# Designing a minibinder for an enoyl-ACP reductase-like protein

An exposed β-strand poses a chemical problem: its backbone hydrogen-bond donors and acceptors can be satisfied by water, so a binder must offer them a better arrangement while accommodating the greasy and charged side chains nearby. Here that strand belongs to a bacterial enoyl-ACP reductase-like protein, and the binder has 94 residues. All structures and binding outcomes below come from computation rather than experiment.

Target sequence: MRKAGGGAIVDVNSIAGLTAAPGLAAYSSSKWALRGLTRTAAKELAPDGIRVNAVHPGIIDTPPAYGPDGRELVPVDDFAIPRMASPDEIADFILFAASERARFATGTEIVADGGFGLGPMS

Starting binder: SFLDLFDGDEVAIAPKGSNTVLVLEREGDELVASIFDADGNRIASRARASRDGNTLTISTSDPDDAERYARQLGVLASEARLELDGRTVTLVAN

This is the structural model for those sequences.
Amino acid sequence: MRKAGGGAIVDVNSIAGLTAAPGLAAYSSSKWALRGLTRTAAKELAPDGIRVNAVHPGIIDTPPAYGPDGRELVPVDDFAIPRMASPDEIADFILFAASERARFATGTEIVADGGFGLGPMS
Amino acid sequence: SFLDLFDGDEVAIAPKGSNTVLVLEREGDELVASIFDADGNRIASRARASRDGNTLTISTSDPDDAERYARQLGVLASEARLELDGRTVTLVAN
């Protein structure tokens, strides 16, 4: 079988569907399952020269991040980087992970959440 | 199978040496495919996609866009059968 020359896959999963869930500061147990899938695919596709990595964004500034009163569903003021991410800056991580600049990375993950996963600064 | 990666929120696929990336993302109940260049510019029209078991299908409005999608999915050809039929690209995992 002729190899296709390889490539990269980046799976993107927000922290636990945060747009609707109260108490959104914590990783959920479903995050563990997503890590397993990325690692398994990376091992299975490595013989084909295909890298597989994950990007885990925090709160992204999009309509689902807001409630009906126009307020942010998750108060980000008390996080290490106290704002939501723009979609473009999350895309930068995805493009990097997919690019040849990341050619030595497979089966791993980039957490790009502004410190959301650390919990409140207070 | 590796197609389970496509069950998440979003997946990006880039052939080696390509300056472009195919993105599959969920929009409500549907999967939507896009292709972007390194600067983030869209280079193929958004296309409806669907997954049924081992089969991923991308339906486009333009045969040239279907070729662009097929070229991006070619990275998976060692693990899947790839078929291009007019405006439709079908990938069947081995």

Binder Glu10, Ala12, Ala14 and Lys16 pair through their backbones with target Val12, Val10, Ala8 and Gly6, respectively. The binder's first helix lies against target Leu37, Ala41 and Leu45. Each candidate mutates the running best, initially this design, and is compared with it.

## The paired strand and its flanks

Binder Val11 touches target Asp11, Ala12 pairs with the target strand, and Gly8 and Gly17 only graze the target. Would Gly8 to Leu, Val11 to Glu, Ala12 to Glu and Gly17 to Pro leave binding unaffected? No, predicted binding drops sharply, and no reliable pose emerges. Adjacent acids near target Asp11 may be repelled, though any of the mutations could contribute.

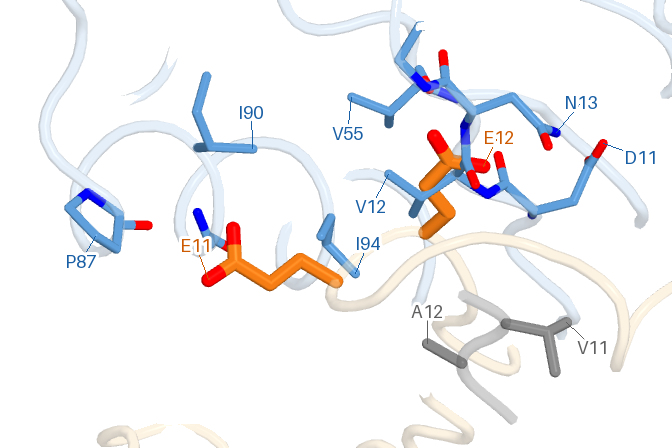
Ala12 to Glu and Val11 to Glu are overlaid on the earlier pose near target Asp11, Val12 and Ile94, with old side chains gray, new ones orange and target residues blue. Each close-up shows one of several predicted models, with close polar atoms joined by dashes; some don't hold up in repeat predictions, and the text doesn't count them.

Binder Gly8 brushes target Asn13, Gly40 has no steady partner, and Val75 contacts target Gly6 and Ile50. Do Gly8 to Gln, Gly40 to Lys and Val75 to Ile improve affinity? Yes, predicted affinity improves, and this becomes the running best. Gln8 reaches target Leu34 and Leu37, while Ile75 adds target Gly7. Lys40 forms salt bridges with target Asp88 and Asp92, hydrogen-bonds to the Asp88 backbone and rests on Ala91 and Leu95. Lysine's greasy stem and positive tip suit that mixed surface, but the three mutations share the credit.

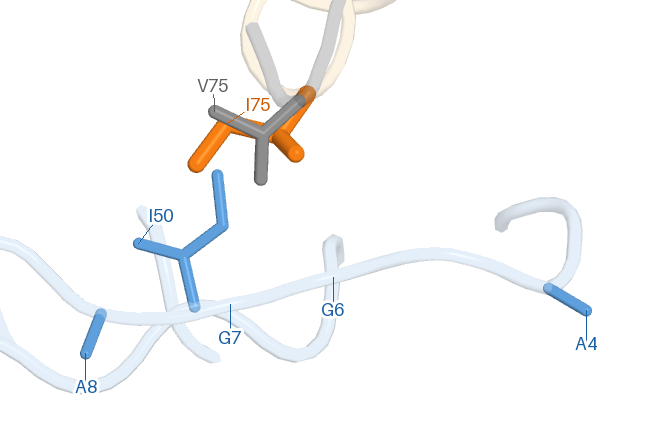
Val75 to Ile is shown beside target Gly6, Gly7 and Ile50.

Binder Ile13 and Pro15 skim the target strand, and Val21 touches target Leu95. Is a candidate with Ile13 to Phe, Pro15 to Thr and Val21 to Met going to bind worse? Yes, it is predicted to. Phe13 gains target Ile9 and Met21 keeps Leu95, but binder Lys40 loses target Asp88. The added bulk may disturb the neighbouring fit.

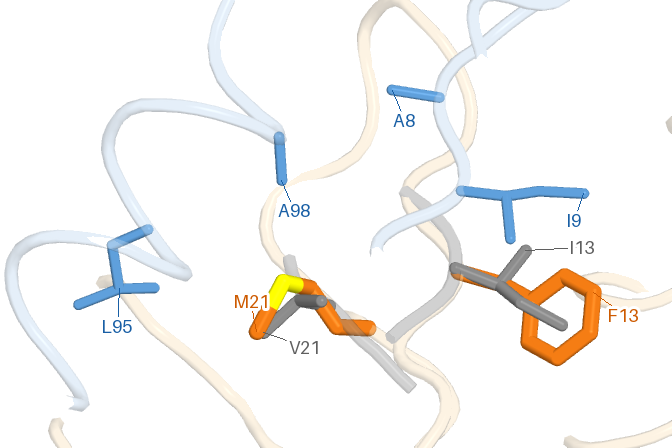
Ile13 to Phe and Val21 to Met appear with target Ile9, Leu95 and Ala98.

Binder Val11 and Ala12 line the target strand, Ile75 covers target Gly6, Gly7 and Ile50, and Glu79 lies against target Leu45 and the like-charged Asp48. Would Val11 to Met, Ala12 to Met, Ile75 to Asp and Glu79 to Tyr leave binding unchanged? No, modelled binding falls steeply. Met12 reaches target Ile94 and Tyr79 hydrogen-bonds to the target backbone, but Asp75 retains only Gly6. Putting a charge on that nonpolar patch plausibly outweighs the gains.

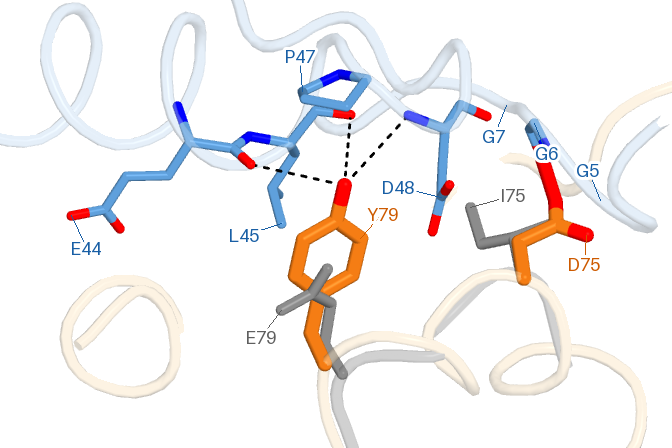
Glu79 to Tyr and Ile75 to Asp are shown with target Gly6, Glu44, Leu45 and Asp48.

Binder Glu10 pairs with and leans on target Val12, Lys16 meets target Gly6 and Glu100, and Leu76 grazes target Ile9, Leu45 and Ile50. Do Glu10 to Met, Lys16 to Arg and Leu76 to Val improve affinity? No, predicted affinity is steady, and the running best stays. Met10 loses its packing, while Arg16 adds hydrogen bonds to the backbones of target Gly5 and Gly49. Both keep their strand pairing, which may explain the tolerance.

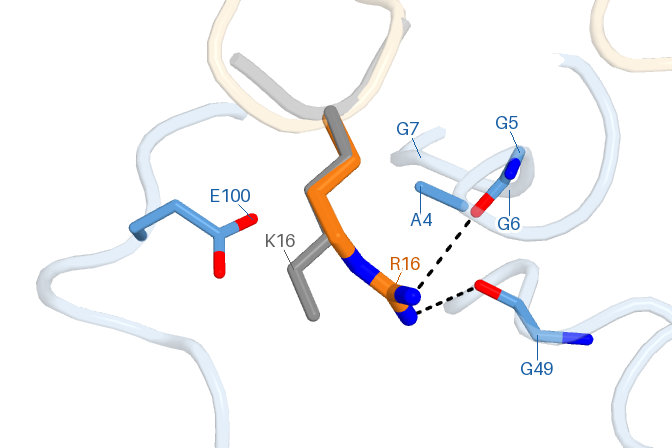
Lys16 to Arg is shown among target Gly5, Gly6, Gly49 and Glu100.

Binder Gln8 touches target Leu34 and Leu37, while Ala12 and Lys16 pair with the target strand. Will Gln8 to Asn, Ala12 to Pro and Lys16 to Arg make binding worse? Yes, far worse in the prediction. The binder adopts another pose, with Asn8 and Pro12 disengaged and Arg16 against target Tyr66. Arg16 was tolerated in the previous candidate, so proline is the likelier cause: it lacks the backbone NH used in strand pairing.

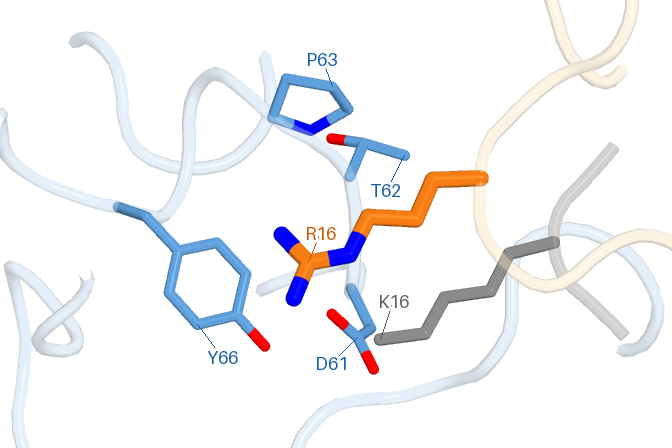
Lys16 to Arg appears near target Pro63 and Tyr66, with the old binder overlaid on the new pose.

## The helix face and the surrounding loops

Binder Phe2 touches target Leu45, and Leu5 nestles among target Ile9, Asp11, Leu37, Ala41 and Val52; Pro15 and Leu76 make glancing contacts. Is binding indifferent to Phe2 to Tyr, Leu5 to Phe, Pro15 to Val and Leu76 to Glu? No, it is predicted to weaken greatly. The pose shifts: Tyr2 moves to target Ile9, Phe5 adds Leu34, and binder Ile75 loses target Gly6 and Ile50. The larger ring at 5 or the acid at 76 may displace the binder.

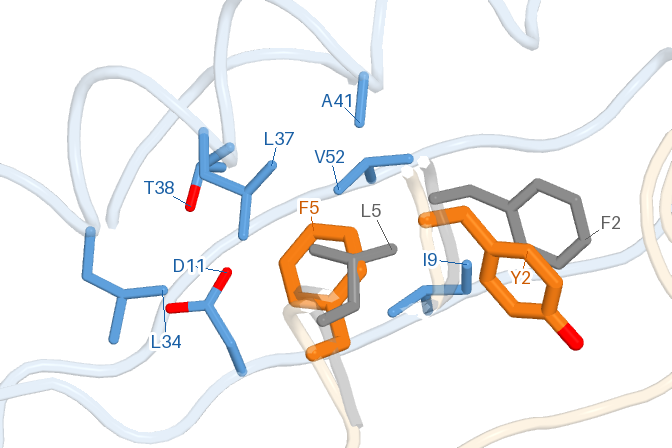
Leu5 to Phe and Phe2 to Tyr are shown with target Ile9, Leu34, Leu37 and Ala41.

Binder Leu5 occupies that same pocket, Asp9 hydrogen-bonds to the backbone of target Ser14, Ala14 pairs with target Ala8, and Val21 touches target Leu95. Do Leu5 to His, Asp9 to Ser, Ala14 to Ile and Val21 to Thr raise affinity? No, computed affinity drops. His5 hydrogen-bonds to target Asp11 but loses Ile9 and Val52. Ile14 gains target Ala98, while Ser9 and Thr21 only brush the surface. Trading nonpolar packing for a polar contact seems a poor exchange.

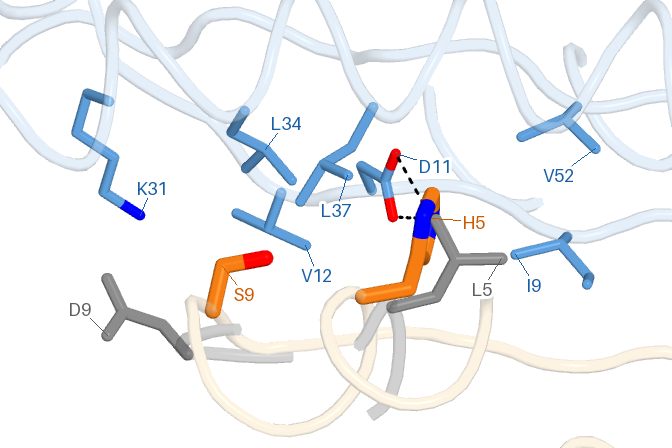
Leu5 to His and Asp9 to Ser appear with target Ile9, Asp11, Lys31 and Leu37.

Binder Leu5 fills its pocket, Lys40 bridges target Asp88 and Asp92, and Val11 and Leu76 lightly touch target Ile9. Will a candidate with Leu5 to Asp, Val11 to Ala, Lys40 to Glu and Leu76 to Ala bind worse? Yes, it is expected to bind much worse, and no dependable pose is found. Both new acids would face target aspartates, and the alanines would shed nonpolar surface.

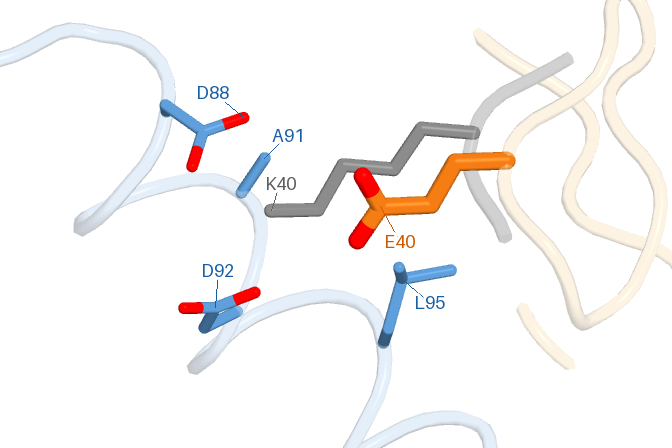
Lys40 to Glu is overlaid on the earlier pose beside target Asp88 and Asp92.

Binder Leu5 sits beside target Leu37, Glu10 on Val12, Ile75 on Ile50 and Glu79 by Asp48. Would Leu5 to Phe, Glu10 to Asp, Ile75 to Leu and Glu79 to Lys leave binding unaffected? No, predicted binding declines. Lys79 forms a salt bridge with target Asp48 and Leu75 keeps the old contacts, but Phe5 loses target Ala41 and Asp10 shifts its packing to Ser14. Those changes may mask a useful charge reversal.

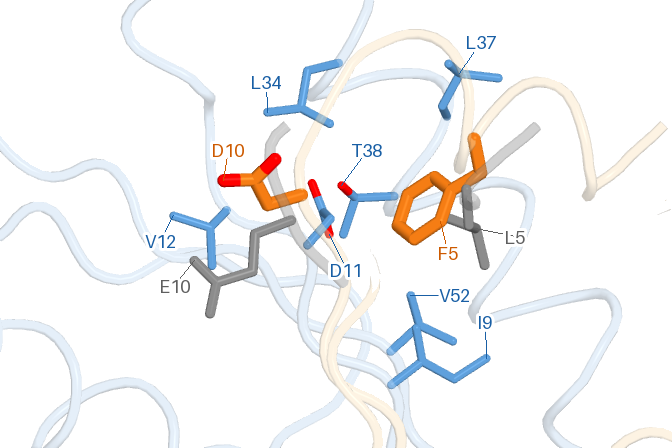
Leu5 to Phe and Glu10 to Asp are shown with target Ile9, Asp11, Val12 and Leu37.

Binder Asn19, Ser34 and Thr60 have no steady target partners, while Glu79 adjoins target Leu45 and Asp48. Do Asn19 to Arg, Ser34 to Arg, Thr60 to Ala and Glu79 to Arg improve affinity? Yes, modelled affinity rises, and all four carry forward in the new running best. Arg79 keeps its packing, forms a salt bridge with target Asp48 and hydrogen-bonds to the Glu44 backbone. The other three still make no steady contact. Turning repulsion into attraction is a plausible explanation, although Arg79 is not tested alone.

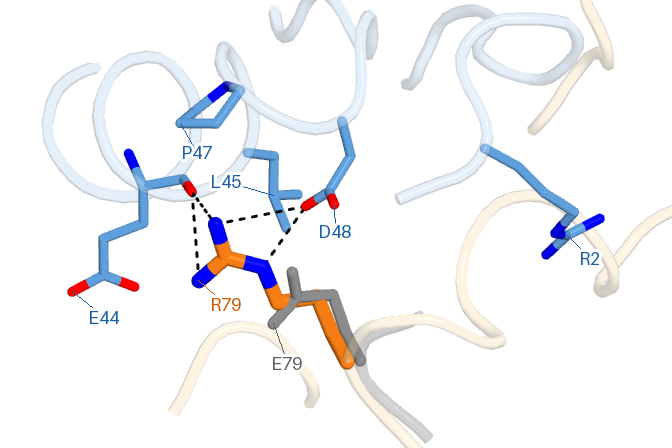
Glu79 to Arg is shown with target Glu44, Leu45 and Asp48.

Binder Phe2 rests on target Leu45, Phe6 on Ile9 and Glu10 on Val12. Will Phe2 to Ala, Phe6 to Arg and Glu10 to Arg weaken binding? Yes, it is predicted to weaken. Ala2 still reaches the target helix and Arg10 keeps its pairing, but Arg6 disengages, and binder Leu5 and Val11 lose target Asp11. Removing both aromatic rings probably loosens the helix's seating.

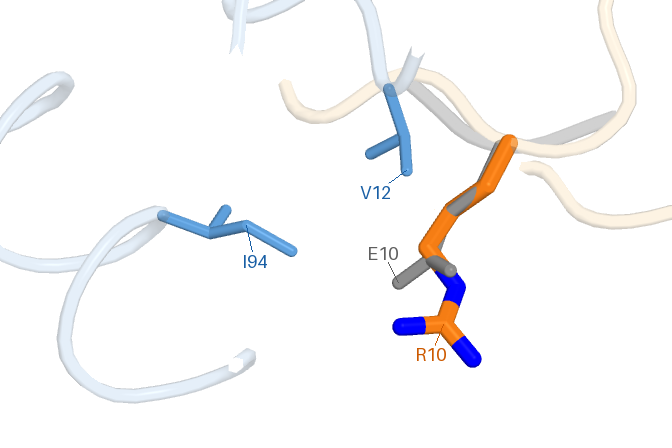
Glu10 to Arg appears beside target Val12 and Ile94.

## The acidic patches and their neighbours

Binder Leu5 contacts target Ile9, Asp11 and Leu37, Lys40 bridges Asp88 and Asp92, and Arg79 bridges Asp48. Would Leu5 to Arg, Lys40 to Arg and Arg79 to Met leave binding as it is? No, computed binding drops heavily. Arg5 gains a salt bridge with target Asp11 but loses Ile9. Arg40 bridges only Asp92, and Met79 keeps only Leu45. The new ion pair apparently cannot repay these losses.

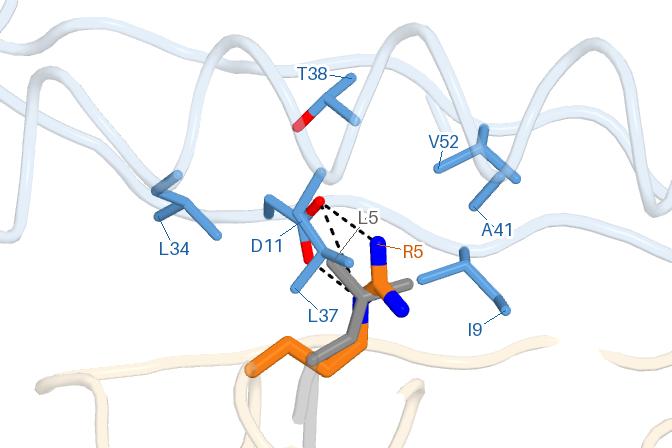
Leu5 to Arg is shown among target Ile9, Asp11 and Leu37.

Binder Glu10 pairs with target Val12, Lys40 and Arg79 hold their aspartates, and Thr55 has no steady partner. Do Glu10 to Ala, Lys40 to Arg, Thr55 to Arg and Arg79 to Gly improve affinity? No, predicted affinity falls sharply. Ala10 preserves its contacts, but neither new arginine engages and Gly79 merely grazes target Asp48. Binder Asp9 also loses a salt bridge with target Lys31. The missing ion pairs are a likely cause, suggesting that position 40 needs geometry as well as charge.

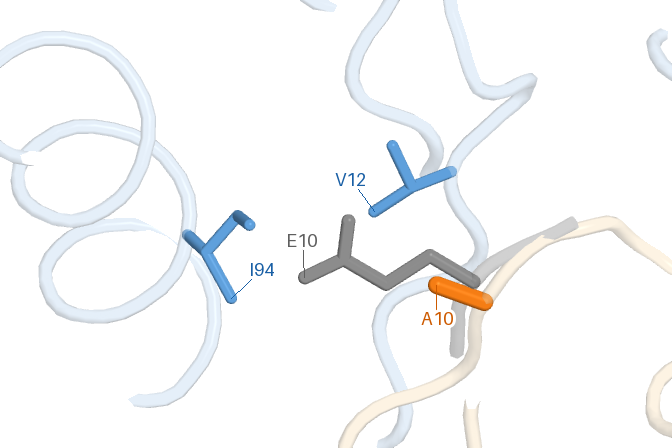
Glu10 to Ala appears with target Val12 and Ile94.

Binder Val11, Ala12 and Lys16 lie along the target strand, and Arg79 grips target Asp48. Is a candidate with Val11 to Asn, Ala12 to Ile, Lys16 to Leu and Arg79 to Tyr going to bind worse? Yes, the prediction is far worse. In a different pose, the three strand positions lose steady contact and Tyr79 pairs with target Val12. The contacts do not reveal which mutation drives the move.

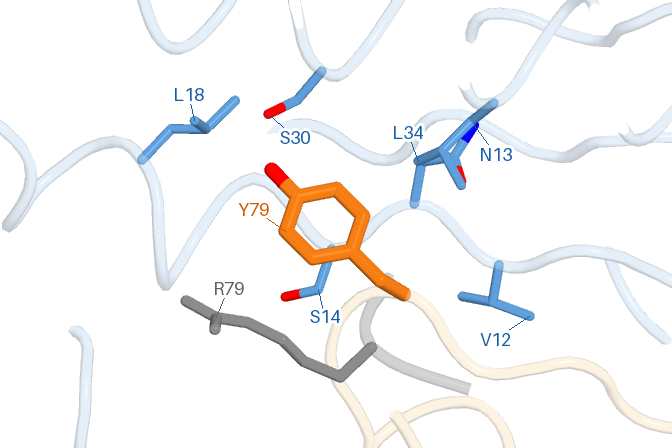
Arg79 to Tyr appears near target Val12, Asn13 and Leu34, with the old binder overlaid on the new pose.

Binder Val11 touches target Asp11, Ile13 skims Ala8 and Ile9, and Arg79 engages Glu44, Leu45 and Asp48. Would Val11 to Ile, Ile13 to Leu and Arg79 to His leave binding unaffected? No, modelled binding suffers a large drop. Ile11 and Leu13 both meet target Ile9, while binder Val21 loses target Leu95 and Lys40 loosens on Asp88. His79, shorter and mostly neutral, offers Asp48 a hydrogen bond instead of a salt bridge, probably a weaker hold.

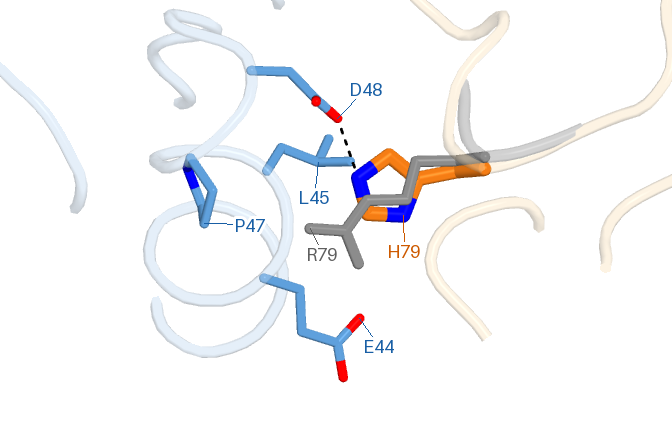
Arg79 to His is shown with target Glu44, Leu45 and Asp48.

Binder Ser1 brushes target Leu37, Leu76 brushes Ile9 and Ile50, and Arg79 bridges Asp48. Do Ser1 to Gln, Leu76 to Gln and Arg79 to Thr increase affinity? No, expected affinity is much lower. Gln1 remains peripheral, Gln76 and Thr79 make no steady contact, and binder Ile75 loses target Ile50. This corner seems to lift away without its greasy and charged side chains.

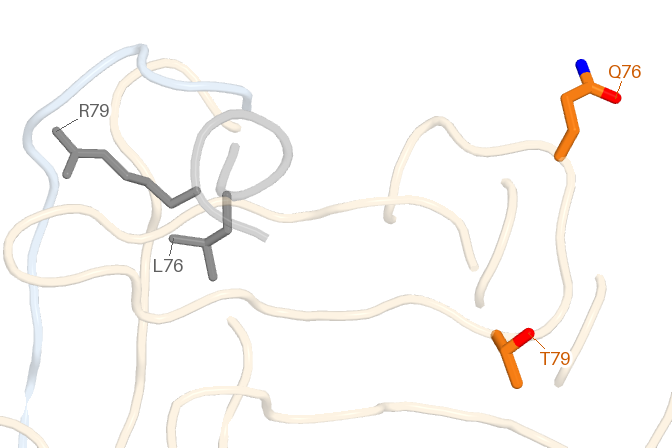
Arg79 to Thr and Leu76 to Gln are shown with the old binder overlaid on the new pose and no target residue near enough to draw.

Binder Ala12 pairs with target Val10, Leu76 grazes Ile9 and Ile50, and Arg79 holds Asp48. Will Ala12 to Pro, Leu76 to Phe and Arg79 to Glu make binding worse? Yes, predicted binding is far worse, with no trustworthy pose. Proline would interrupt the pairing, and glutamate would again confront target Asp48.

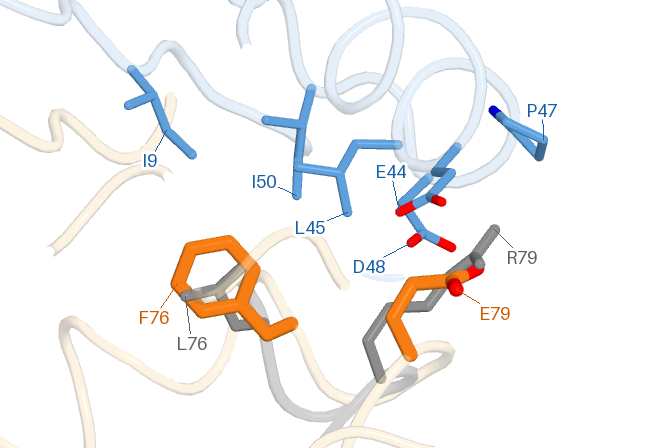
Arg79 to Glu and Leu76 to Phe appear with target Ile9, Leu45, Asp48 and Ile50.

## The whole interface

The best design carries Gly8 to Gln, Asn19 to Arg, Ser34 to Arg, Gly40 to Lys, Thr60 to Ala, Val75 to Ile and Glu79 to Arg. It is predicted to bind far better than the start, with a confidently modelled interface.

Final binder: SFLDLFDQDEVAIAPKGSRTVLVLEREGDELVARIFDADKNRIASRARASRDGNTLTISASDPDDAERYARQLGILASRARLELDGRTVTLVAN

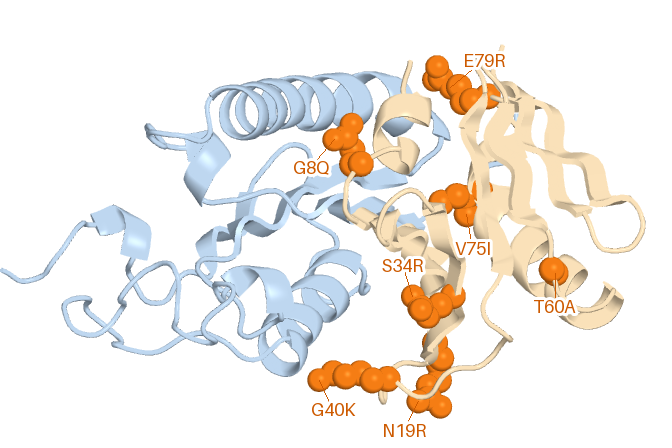
The whole final complex shows the target in pale blue and the binder in pale orange, with side chains that differ from the start as orange spheres.

Because the mutations come in groups, individual preferences remain inferences. The predictions favor unbroken backbone pairing through binder positions 10, 12, 14 and 16, with alanine at 12 and some latitude in the side chains at 10 and 16. Around this strand they favor nonpolar packing: Phe2 on target Leu45, Leu5 on Ile9 and Leu37, Phe6 on Ile9, Val21 on Leu95 and Ile75 on Ile50. Binder Gln8 extends the contact to target Leu34.

At the edges, they favor long positive side chains: binder Lys40 for target Asp88 and Asp92, and Arg79 for target Asp48 and the Glu44 backbone. They disfavor proline at binder position 12, aromatic or charged replacements for Leu5, acids at 40, 75 or 79, and swaps that gain a local contact while loosening these anchors.